# Reading a nanobody interface with ThiS

The starting design was a nanobody that sat against the sulfur carrier protein ThiS, from Gammaproteobacteria, using mainly its CDR2 loop and the neighbouring framework.

Target sequence: MARNRTTGRKRAQAAKVGFADPSRDNARMDILLNGEPRSLAPALTVLELLQLEGLADRRVAVEVNAEIVARGRHAEHRLADGDRVEIVHALGGG

Starting nanobody: QWQLVESGGGLVQAGGSLRLSCTASGFTVSTADTGWYRQTAGNEREWVAFIDDDGFTFYADSVKGRFTISRDNAKNTVYLQMNSLKPEDTAVYYCAADGSNSDPGKHWGQGTPVTVSS

In silico complex, binder last:
Amino acid sequence: MARNRTTGRKRAQAAKVGFADPSRDNARMDILLNGEPRSLAPALTVLELLQLEGLADRRVAVEVNAEIVARGRHAEHRLADGDRVEIVHALGGG
Amino acid sequence: QWQLVESGGGLVQAGGSLRLSCTASGFTVSTADTGWYRQTAGNEREWVAFIDDDGFTFYADSVKGRFTISRDNAKNTVYLQMNSLKPEDTAVYYCAADGSNSDPGKHWGQGTPVTVSS
């Protein structure tokens, strides 16, 4: 339920037991993933994105801003705000 | 040291076919991730097809079913078979290989132009 994730200041006056969320305005990272907007934690790597998408154990190629990120670079390639990311599944194996 | 040489580009009518070749020297293609990119004037280079060191192949949606990437290890060469060509396939095609443990980074050929006329 999305309402469980709101602060409740509008709907509940008794927030005195909860923590102040230490929400400072950390730069969230917004990317396009397969053409759809996605909001992510800052400085996420390609491998971490694949883990979040449940694809870390699948044979995929990842394109960032029109270039393939080699599989050996997935763990070190950090995504940036505004990146265009495409995840491409293999069609065949050798 | 590392070289990639593309060949096979040219002028072809829409609906036609071309086969591009990318011959490597200074490294072994079977140990590298190798791919084809293309670029038109005023635009960024776009990825087209990719073959990884395990031999799995990947394609951009715009070329799926029309293009096939393959590798001939005896010739140290990667091919791009382009069928059912369209005018929008007109571009300079580049071969690129990702570096190995001893030479990380992406290495590019000089490109081979392809023109598809309607």
């Amino acid at each position: 339920m999305a309402r469980n994730r709101t602060t409740g200041r509008k709907r509940a006056q008794a927030a005195k037991v909860g923590f102040a969320d230490p929400s400072r305005d950390n730069a969230r990272m917004d990317i396009l993933l397969n053409g759809e907007p996605r909001s992510l934690a800052p400085a996420l790597t390609v491998l971490e994105l694949l883990q979040l998408e449940g694809l870390a154990d699948r044979r995929v190629a990842v394109e960032v801003n029109a270039e393939i990120v080699a599989r050996g670079r997935h763990a070190e390639h950090r995504l940036a705000d505004g990146d265009r990311v495409e995840i491409v599944h293999a069609l065949g194996g050798g | 040291q590392w070289q990639l040489v593309e060949s096979g580009g040219g002028l072809v009518q829409a609906g036609g076919s071309l086969r591009l070749s990318c011959t490597a020297s200074g490294f072994t293609v079977s140990t590298a991730d190798t791919g084809w990119y293309r670029q038109t004037a005023g635009n960024e280079r776009e990825w087209v097809a990719f073959i990884d060191d395990d031999g799995f192949t990947f394609y951009a949606d715009s070329v799926k079913g029309r293009f096939t990437i393959s590798r001939d290890n005896a010739k140290n060469t990667v091919y791009l078979q382009m069928n059912s060509l369209k005018p929008e396939d007109t571009a300079v095609y580049y071969c690129a290989a990702d570096g190995s443990n001893s030479d990380p980074g992406k290495h590019w050929g000089q490109g081979t132009p392809v023109t598809v006329s309607s």

Numbering runs sequentially along each chain and follows no antibody scheme. In CDR2, Phe56 and Phe58 lay against the target around Arg59 and Ala90, while Asp52 and Asp54 formed salt bridges with that arginine. The loop's backbone hydrogen-bonded to the target's tail, Leu91 to Gly94. Nearby, binder Tyr37, Trp47, Phe50 and Lys106 gathered around target Ile68. All structures and binding effects here were computed, and would need to be confirmed by experiment.

## The target's tail and the edge of CDR1

The first design changed binder Thr57 to Phe. This CDR2 threonine had made backbone hydrogen bonds with target Leu91 and Gly92. The mutation was predicted to be neutral, so the starting design remained the baseline, the best design so far and the one on which new mutations were made. Phe57 kept those bonds and added packing from target Leu91 to Gly93, but the extra contact brought no evident gain.

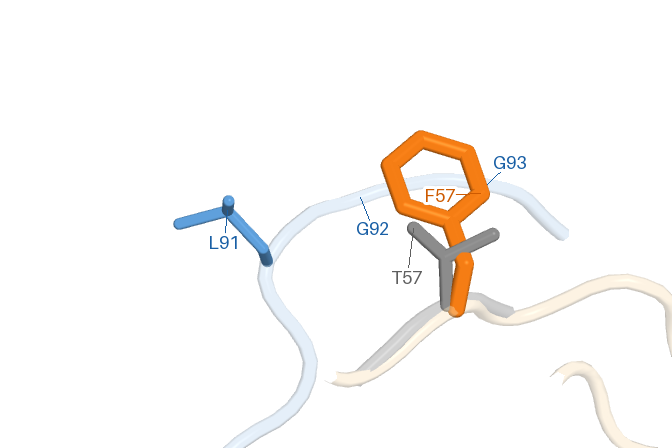
Thr57 to Phe beside target Leu91, Gly92 and Gly93, with the old binder laid onto the new pose (old side chain gray, new one orange, target residues blue). In every panel, a dashed line is a polar contact in that particular model; the description keeps to bonds found in a majority of the models.

In CDR1, Asp33 only grazed target Ala70 and Arg71. Changing Asp33 to Glu was predicted to be beneficial, and this design became the baseline. Glu33 packed against both residues and hydrogen-bonded to the backbone of target Arg71 and Gly72, probably because its extra methylene gave the carboxylate more reach. Binder Asp54 also gained a salt bridge with target Arg71, although some CDR2 contacts around the tail were lost.

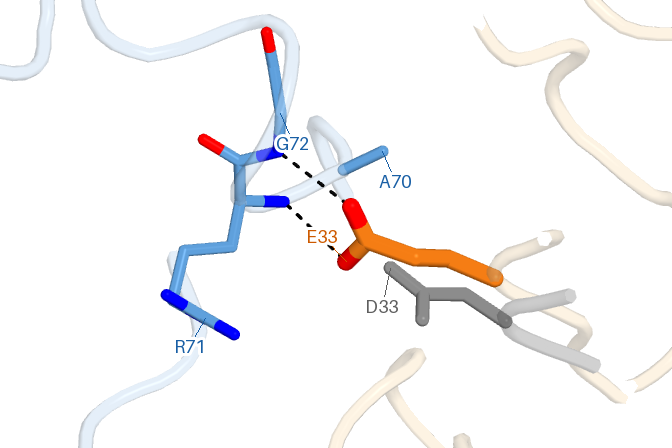
Asp33 to Glu, with target Ala70, Arg71 and Gly72.

Thr57 to Phe was then tried on this baseline, where the threonine's backbone bonded only to target Leu91. The design ranked about level and was not kept. Backbone bonds to target Gly92 and Gly94 returned, and binder Asp98 gained a salt bridge with target Arg73. The contacts did not explain why these additions made no difference.

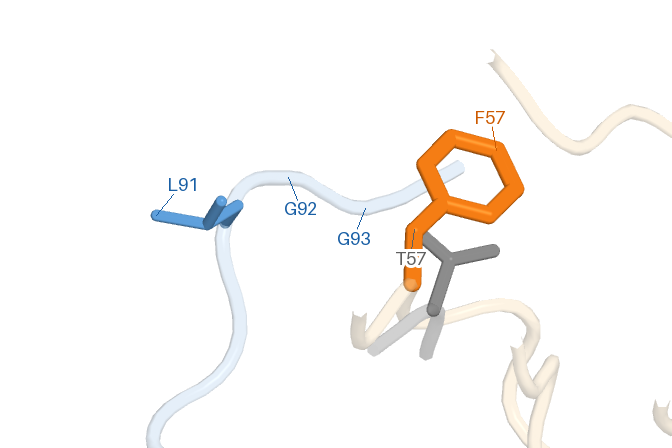
Thr57 to Phe near target Leu91, Gly92 and Gly93.

## The aromatic residues of CDR2

Binder Phe56 rested against target Arg59, Gly93 and Gly94. With Phe56 to Lys, the design ranked far lower and was set aside. No reliable pose emerged, so there were no new contacts to interpret. Plausibly, lysine both removed a flat packing surface and brought a positive charge beside the target's arginine.

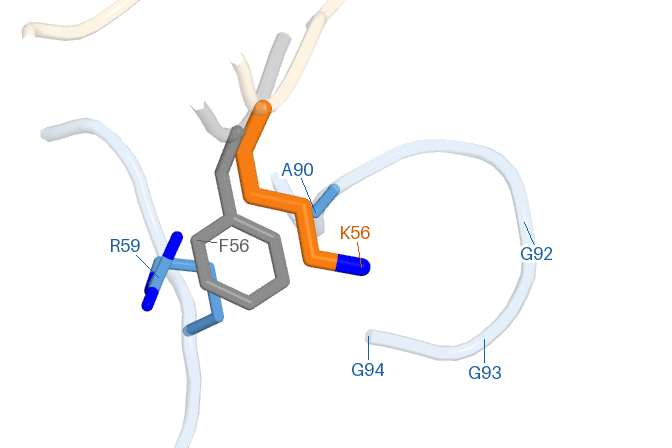
Phe56 to Lys, with target Arg59, Ala90 and Gly92 to Gly94.

The next design combined Phe58 to Ser with Tyr59 to Phe. Binder Phe58 had covered target Arg59, Val60, Ala61, Val88, His89 and Ala90, while binder Tyr59 touched target Leu91. The pair was predicted to be strongly deleterious and was dropped. The nanobody could not be placed with confidence. Losing a broadly packed ring seemed a likelier cause than losing a hydroxyl, but this design did not separate the two.

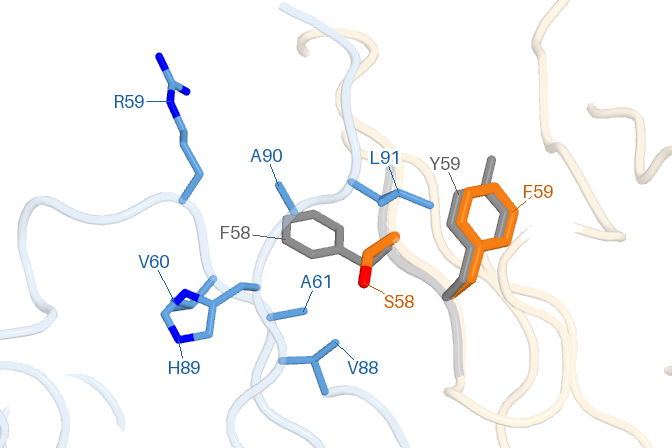
Phe58 to Ser and Tyr59 to Phe, laid onto the earlier design's pose, with target Arg59 to Ala61 and Val88 to Leu91.

At the start of CDR2, Phe50 to Met replaced a ring that leaned on target Ile68. This design ranked far higher, and Met50 joined Glu33 in the baseline. The methionine itself only brushed target Ala61 and Ile68. Elsewhere, binder Lys106 gained a salt bridge with target Glu67 and binder Phe56 regained target Ala90, while Glu33 lost some contact. A slim, flexible side chain may have let its neighbours settle better against the target.

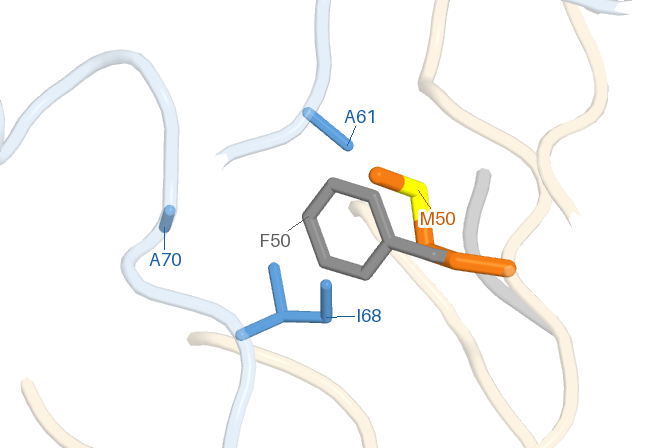
Phe50 to Met beside target Ala61, Ile68 and Ala70.

## The Glu67 loop and the neighbouring strands

Lys106 to Gly removed a CDR3 side chain that packed and paired with target Glu67 and hydrogen-bonded to the backbone of target Ile68, but also lay near the like charge of target Arg73. The mutation was predicted to be very harmful, so lysine stayed. Glycine made no lasting contact with the target. Any relief from repulsion was apparently outweighed by the lost interactions.

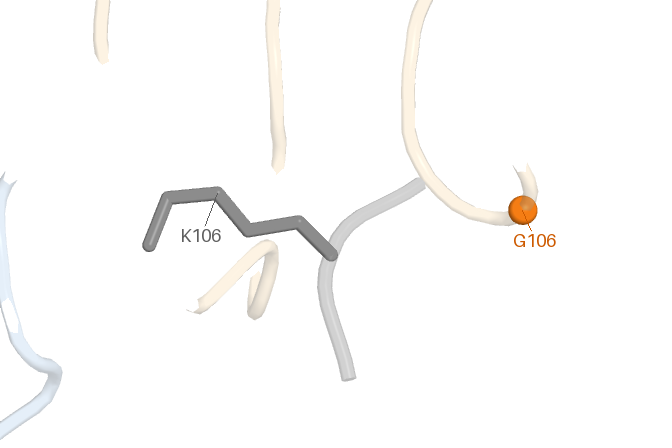
Lys106 to Gly, with the old binder laid onto the new pose.

Phe58 to Met altered the binder ring spanning target Arg59 to Ala61 and Val88 to Ala90. It ranked far below the baseline and was discarded. Methionine retained part of the patch but no longer reached target Arg59 or Val60, and backbone bonds to target Ala66, Arg71 and Leu91 disappeared despite some new packing elsewhere. Hydrophobicity alone seemed insufficient here, and the breadth and rigidity of the ring probably mattered.

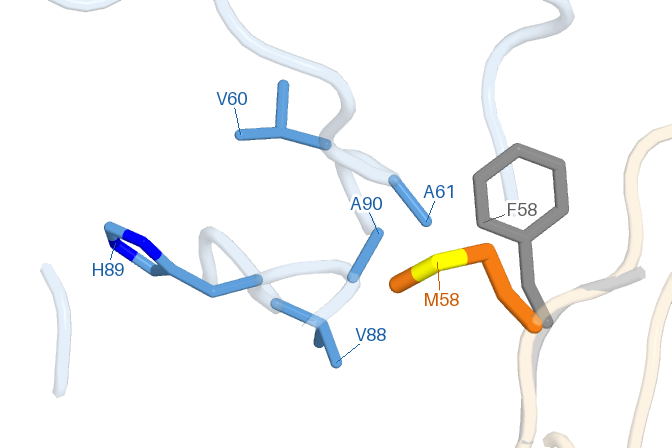
Phe58 to Met, with the old binder laid onto the new pose, near target Val60, Ala61 and Val88 to Ala90.

Two binder acids were then changed together, Asp52 to Gly and Asp98 to Ser. The first had formed a salt bridge with target Arg59, and the second, in CDR3, had rested on target Ala70. The combination was predicted to be strongly deleterious, and neither mutation was kept. Gly52 had no steady partner, and Ser98 scarcely reached the alanine. The missing salt bridge was a plausible cause, though either mutation could have contributed.

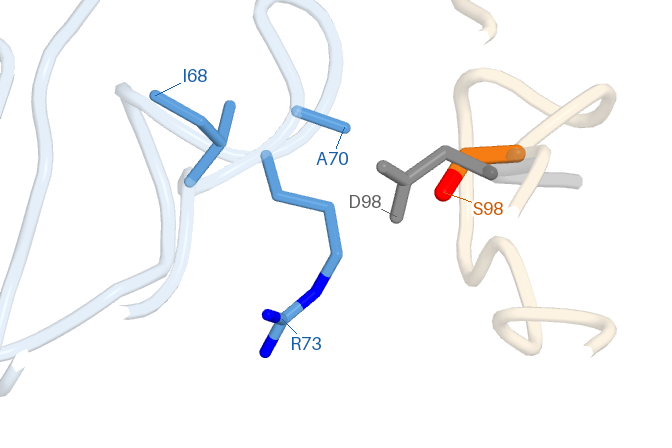
Asp98 to Ser, with target Ile68, Ala70 and Arg73.

Asp98 to Phe changed that CDR3 contact with target Ala70 on its own. The design ranked much lower, leaving the baseline unchanged. The ring lay on target Ile68 instead, while binder Lys106 lost its bond to that residue's backbone and binder Trp47 lost its backbone bond with target Ala66. The bulky ring may have gained packing at the expense of its neighbours' hydrogen bonds.

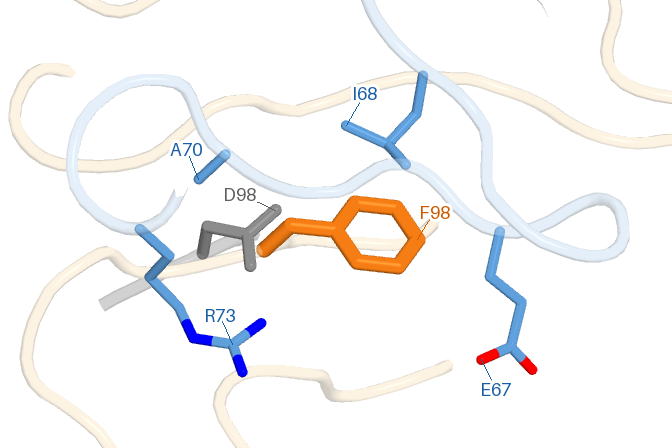
Asp98 to Phe among target Glu67, Ile68, Ala70 and Arg73.

Binder Met50 made only glancing contact with target Ala61 and Ile68. Met50 to Ile was predicted to be highly harmful, and methionine was retained. Isoleucine packed against target Ile68, and binder Trp47 gained a hydrogen bond to target Glu63, so the contacts alone did not explain the drop. Both Phe and Ile pressed on Ile68 and ranked far below Met, suggesting that this site suited a flexible, unbranched chain.

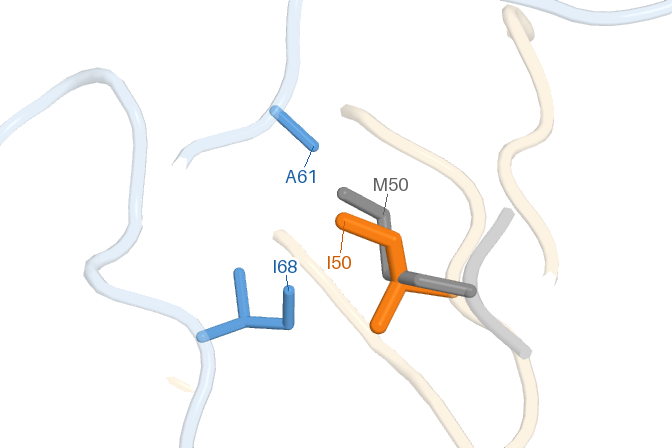
Met50 to Ile next to target Ala61 and Ile68.

## The glycine tail and the CDR3 contacts

Thr57 to Tyr was paired with Asp98 to Glu. The threonine had a backbone bond with target Leu91, and the aspartate touched target Ala70. Together the mutations were predicted to be helpful, and both entered the baseline. Tyr57 lay along target Gly92 and Gly93 and added a backbone bond to Gly92, binder Gly55 bonded again to target Gly94, and Glu98 kept the alanine contact. Closer pairing with the tail may have helped, but Phe57 had produced similar contacts without benefit, so neither mutation could be credited alone.

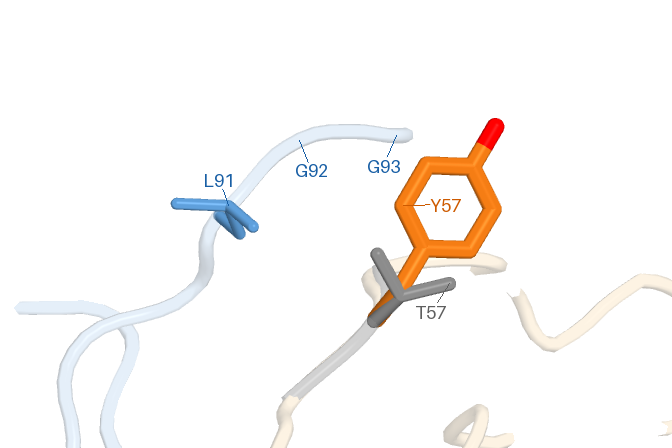
Thr57 to Tyr alongside target Leu91, Gly92 and Gly93.

Phe56 to Gly took away the binder side chain that now contacted target Arg59, Ala90, Gly93 and Gly94. This design ranked lower and was not carried forward. Glycine hardly met the arginine, and binder Asp54 exchanged its salt bridge and packing there for a backbone hydrogen bond. Taken with the lysine variant, this suggested that the ring both covered the tail and helped organize the contacts around target Arg59.

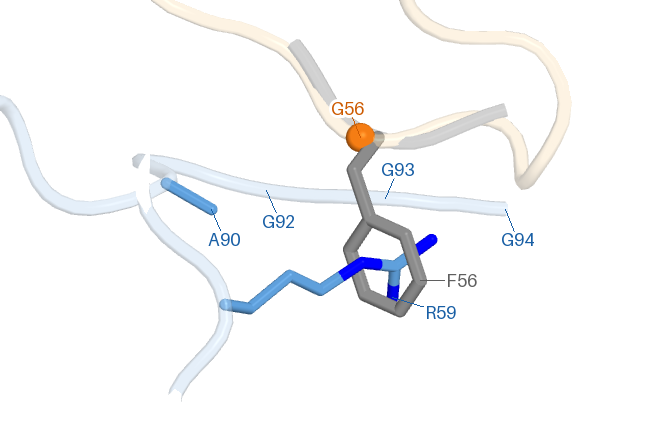
Phe56 to Gly, with target Arg59, Ala90 and Gly92 to Gly94.

In CDR3, Lys106 to Phe replaced the residue that paired with target Glu67 and bonded to the backbone of target Ile68. The prediction was strongly deleterious, and the baseline stood. No dependable pose was obtained. Since neither glycine nor a large hydrophobic ring could substitute, the position probably depended on lysine's long reach and charged amino group.

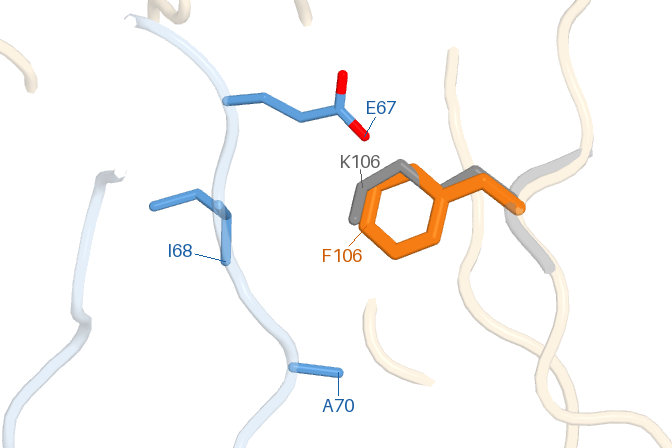
Lys106 to Phe, laid onto the earlier design's pose, with target Glu67, Ile68 and Ala70.

Another design joined Gly55 to Ala with Glu98 to Arg. The glycine had a backbone bond with target Gly94, and the glutamate lay against target Ala70. It ranked far lower, so both mutations were dropped. Ala55 preserved its bond. Arg98 still touched the alanine and now bonded to the backbone of target Ile68, while binder Lys106 lost that bond and its packing on target Glu67. Arginine may have competed with the lysine, although a cost from Ala55 could not be excluded.

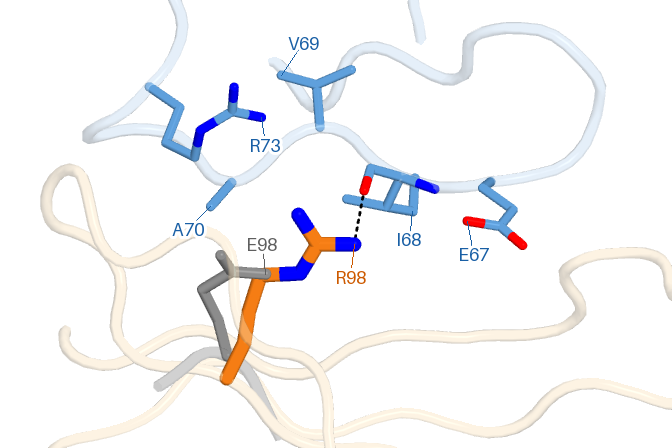
Glu98 to Arg near target Glu67 to Ala70 and Arg73.

## The acidic side chains and the tail's edge

Asp53 to Glu lengthened a CDR2 side chain that formed a salt bridge with target Arg71. The mutation was predicted to be harmless but offered no advantage, and aspartate stayed. Glu53 made the same bridge, suggesting that the flexible arginine could accommodate either length of acid.

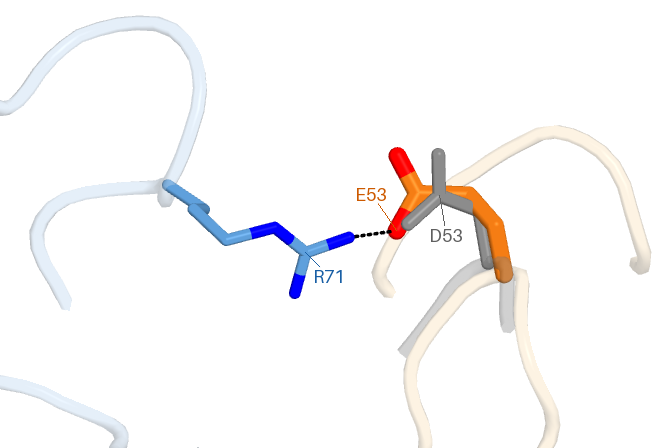
Asp53 to Glu beside target Arg71.

With Glu98 to Phe, a ring replaced the binder acid resting on target Ala70. The design ranked lower than the baseline and was set aside. As before, Phe98 moved onto target Ile68, and the bonds from binder Trp47 and Lys106 to the target backbone were lost. Binder Tyr37 also lost its packing on target Glu67. The repeated pattern supported the idea that a ring here disturbed the contacts along this target loop.

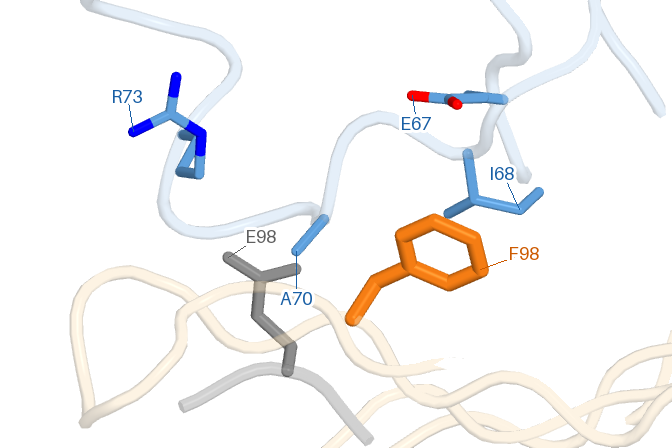
Glu98 to Phe, with target Glu67, Ile68, Ala70 and Arg73.

Binder Tyr57 made backbone bonds with target Leu91 and Gly92 and covered Gly92 and Gly93. Tyr57 to Phe was predicted to be neutral, and tyrosine was retained. Phenylalanine reproduced all these contacts, so the hydroxyl appeared to contribute little.

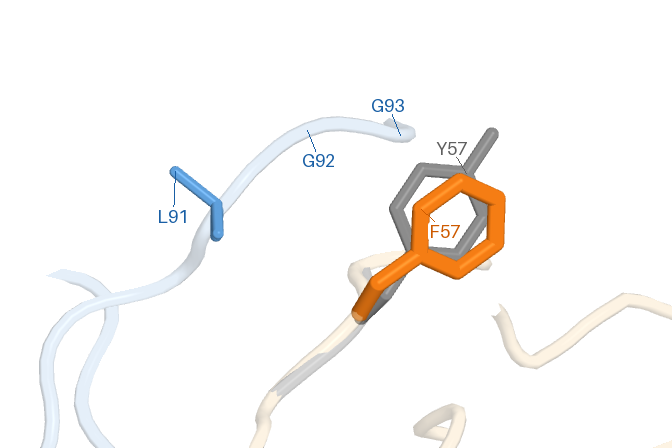
Tyr57 to Phe alongside target Leu91, Gly92 and Gly93.

Asp54 to Glu extended the CDR2 acid that packed against target Arg59 and formed salt bridges with both Arg59 and Arg71. The ranking hardly moved, and the baseline was unchanged. Glu54 kept only the bridge to Arg59. The loss may have been tolerated because binder Asp52 and Asp53 were also placed to pair with target Arg71.

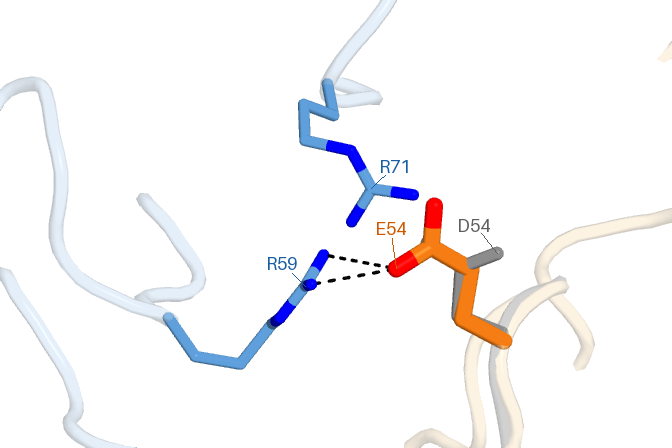
Asp54 to Glu, with target Arg59 and Arg71.

## The interface as a whole

The best design overall carried Asp33 to Glu, Phe50 to Met, Thr57 to Tyr and Asp98 to Glu. It ranked far higher than the starting nanobody, and its interface was predicted with confidence.

Final nanobody: QWQLVESGGGLVQAGGSLRLSCTASGFTVSTAETGWYRQTAGNEREWVAMIDDDGFYFYADSVKGRFTISRDNAKNTVYLQMNSLKPEDTAVYYCAAEGSNSDPGKHWGQGTPVTVSS

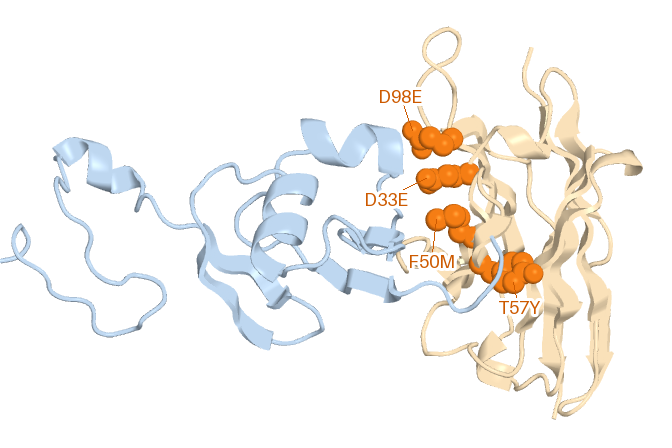
The whole final complex, with the target pale blue, the binder pale orange and the side chains that differ from the start as orange spheres.

Against ThiS, the predictions favored aromatic rings at binder positions 56 and 58, with Phe58 spread across the target's strands and Phe56 against target Arg59 and the tail. They favored Lys106 for engaging target Glu67 and the Ile68 backbone, alongside framework Tyr37 and Trp47, which were never varied. Position 50 did best with flexible methionine, and position 33 with the longer reach of glutamate.

Acids at binder positions 52 to 54 complemented target Arg59 and Arg71, with either length tolerated at 53 and 54. Position 57 held the tail through its backbone and accepted Thr, Phe or Tyr, while the higher-ranked designs kept an acid at 98. The predictions argued against replacing Phe56, Phe58 or Lys106, putting Phe or Ile at 50, or putting Phe at 98. Evidence from paired mutations also cautioned, less directly, against removing the acid at 52 or placing arginine at 98.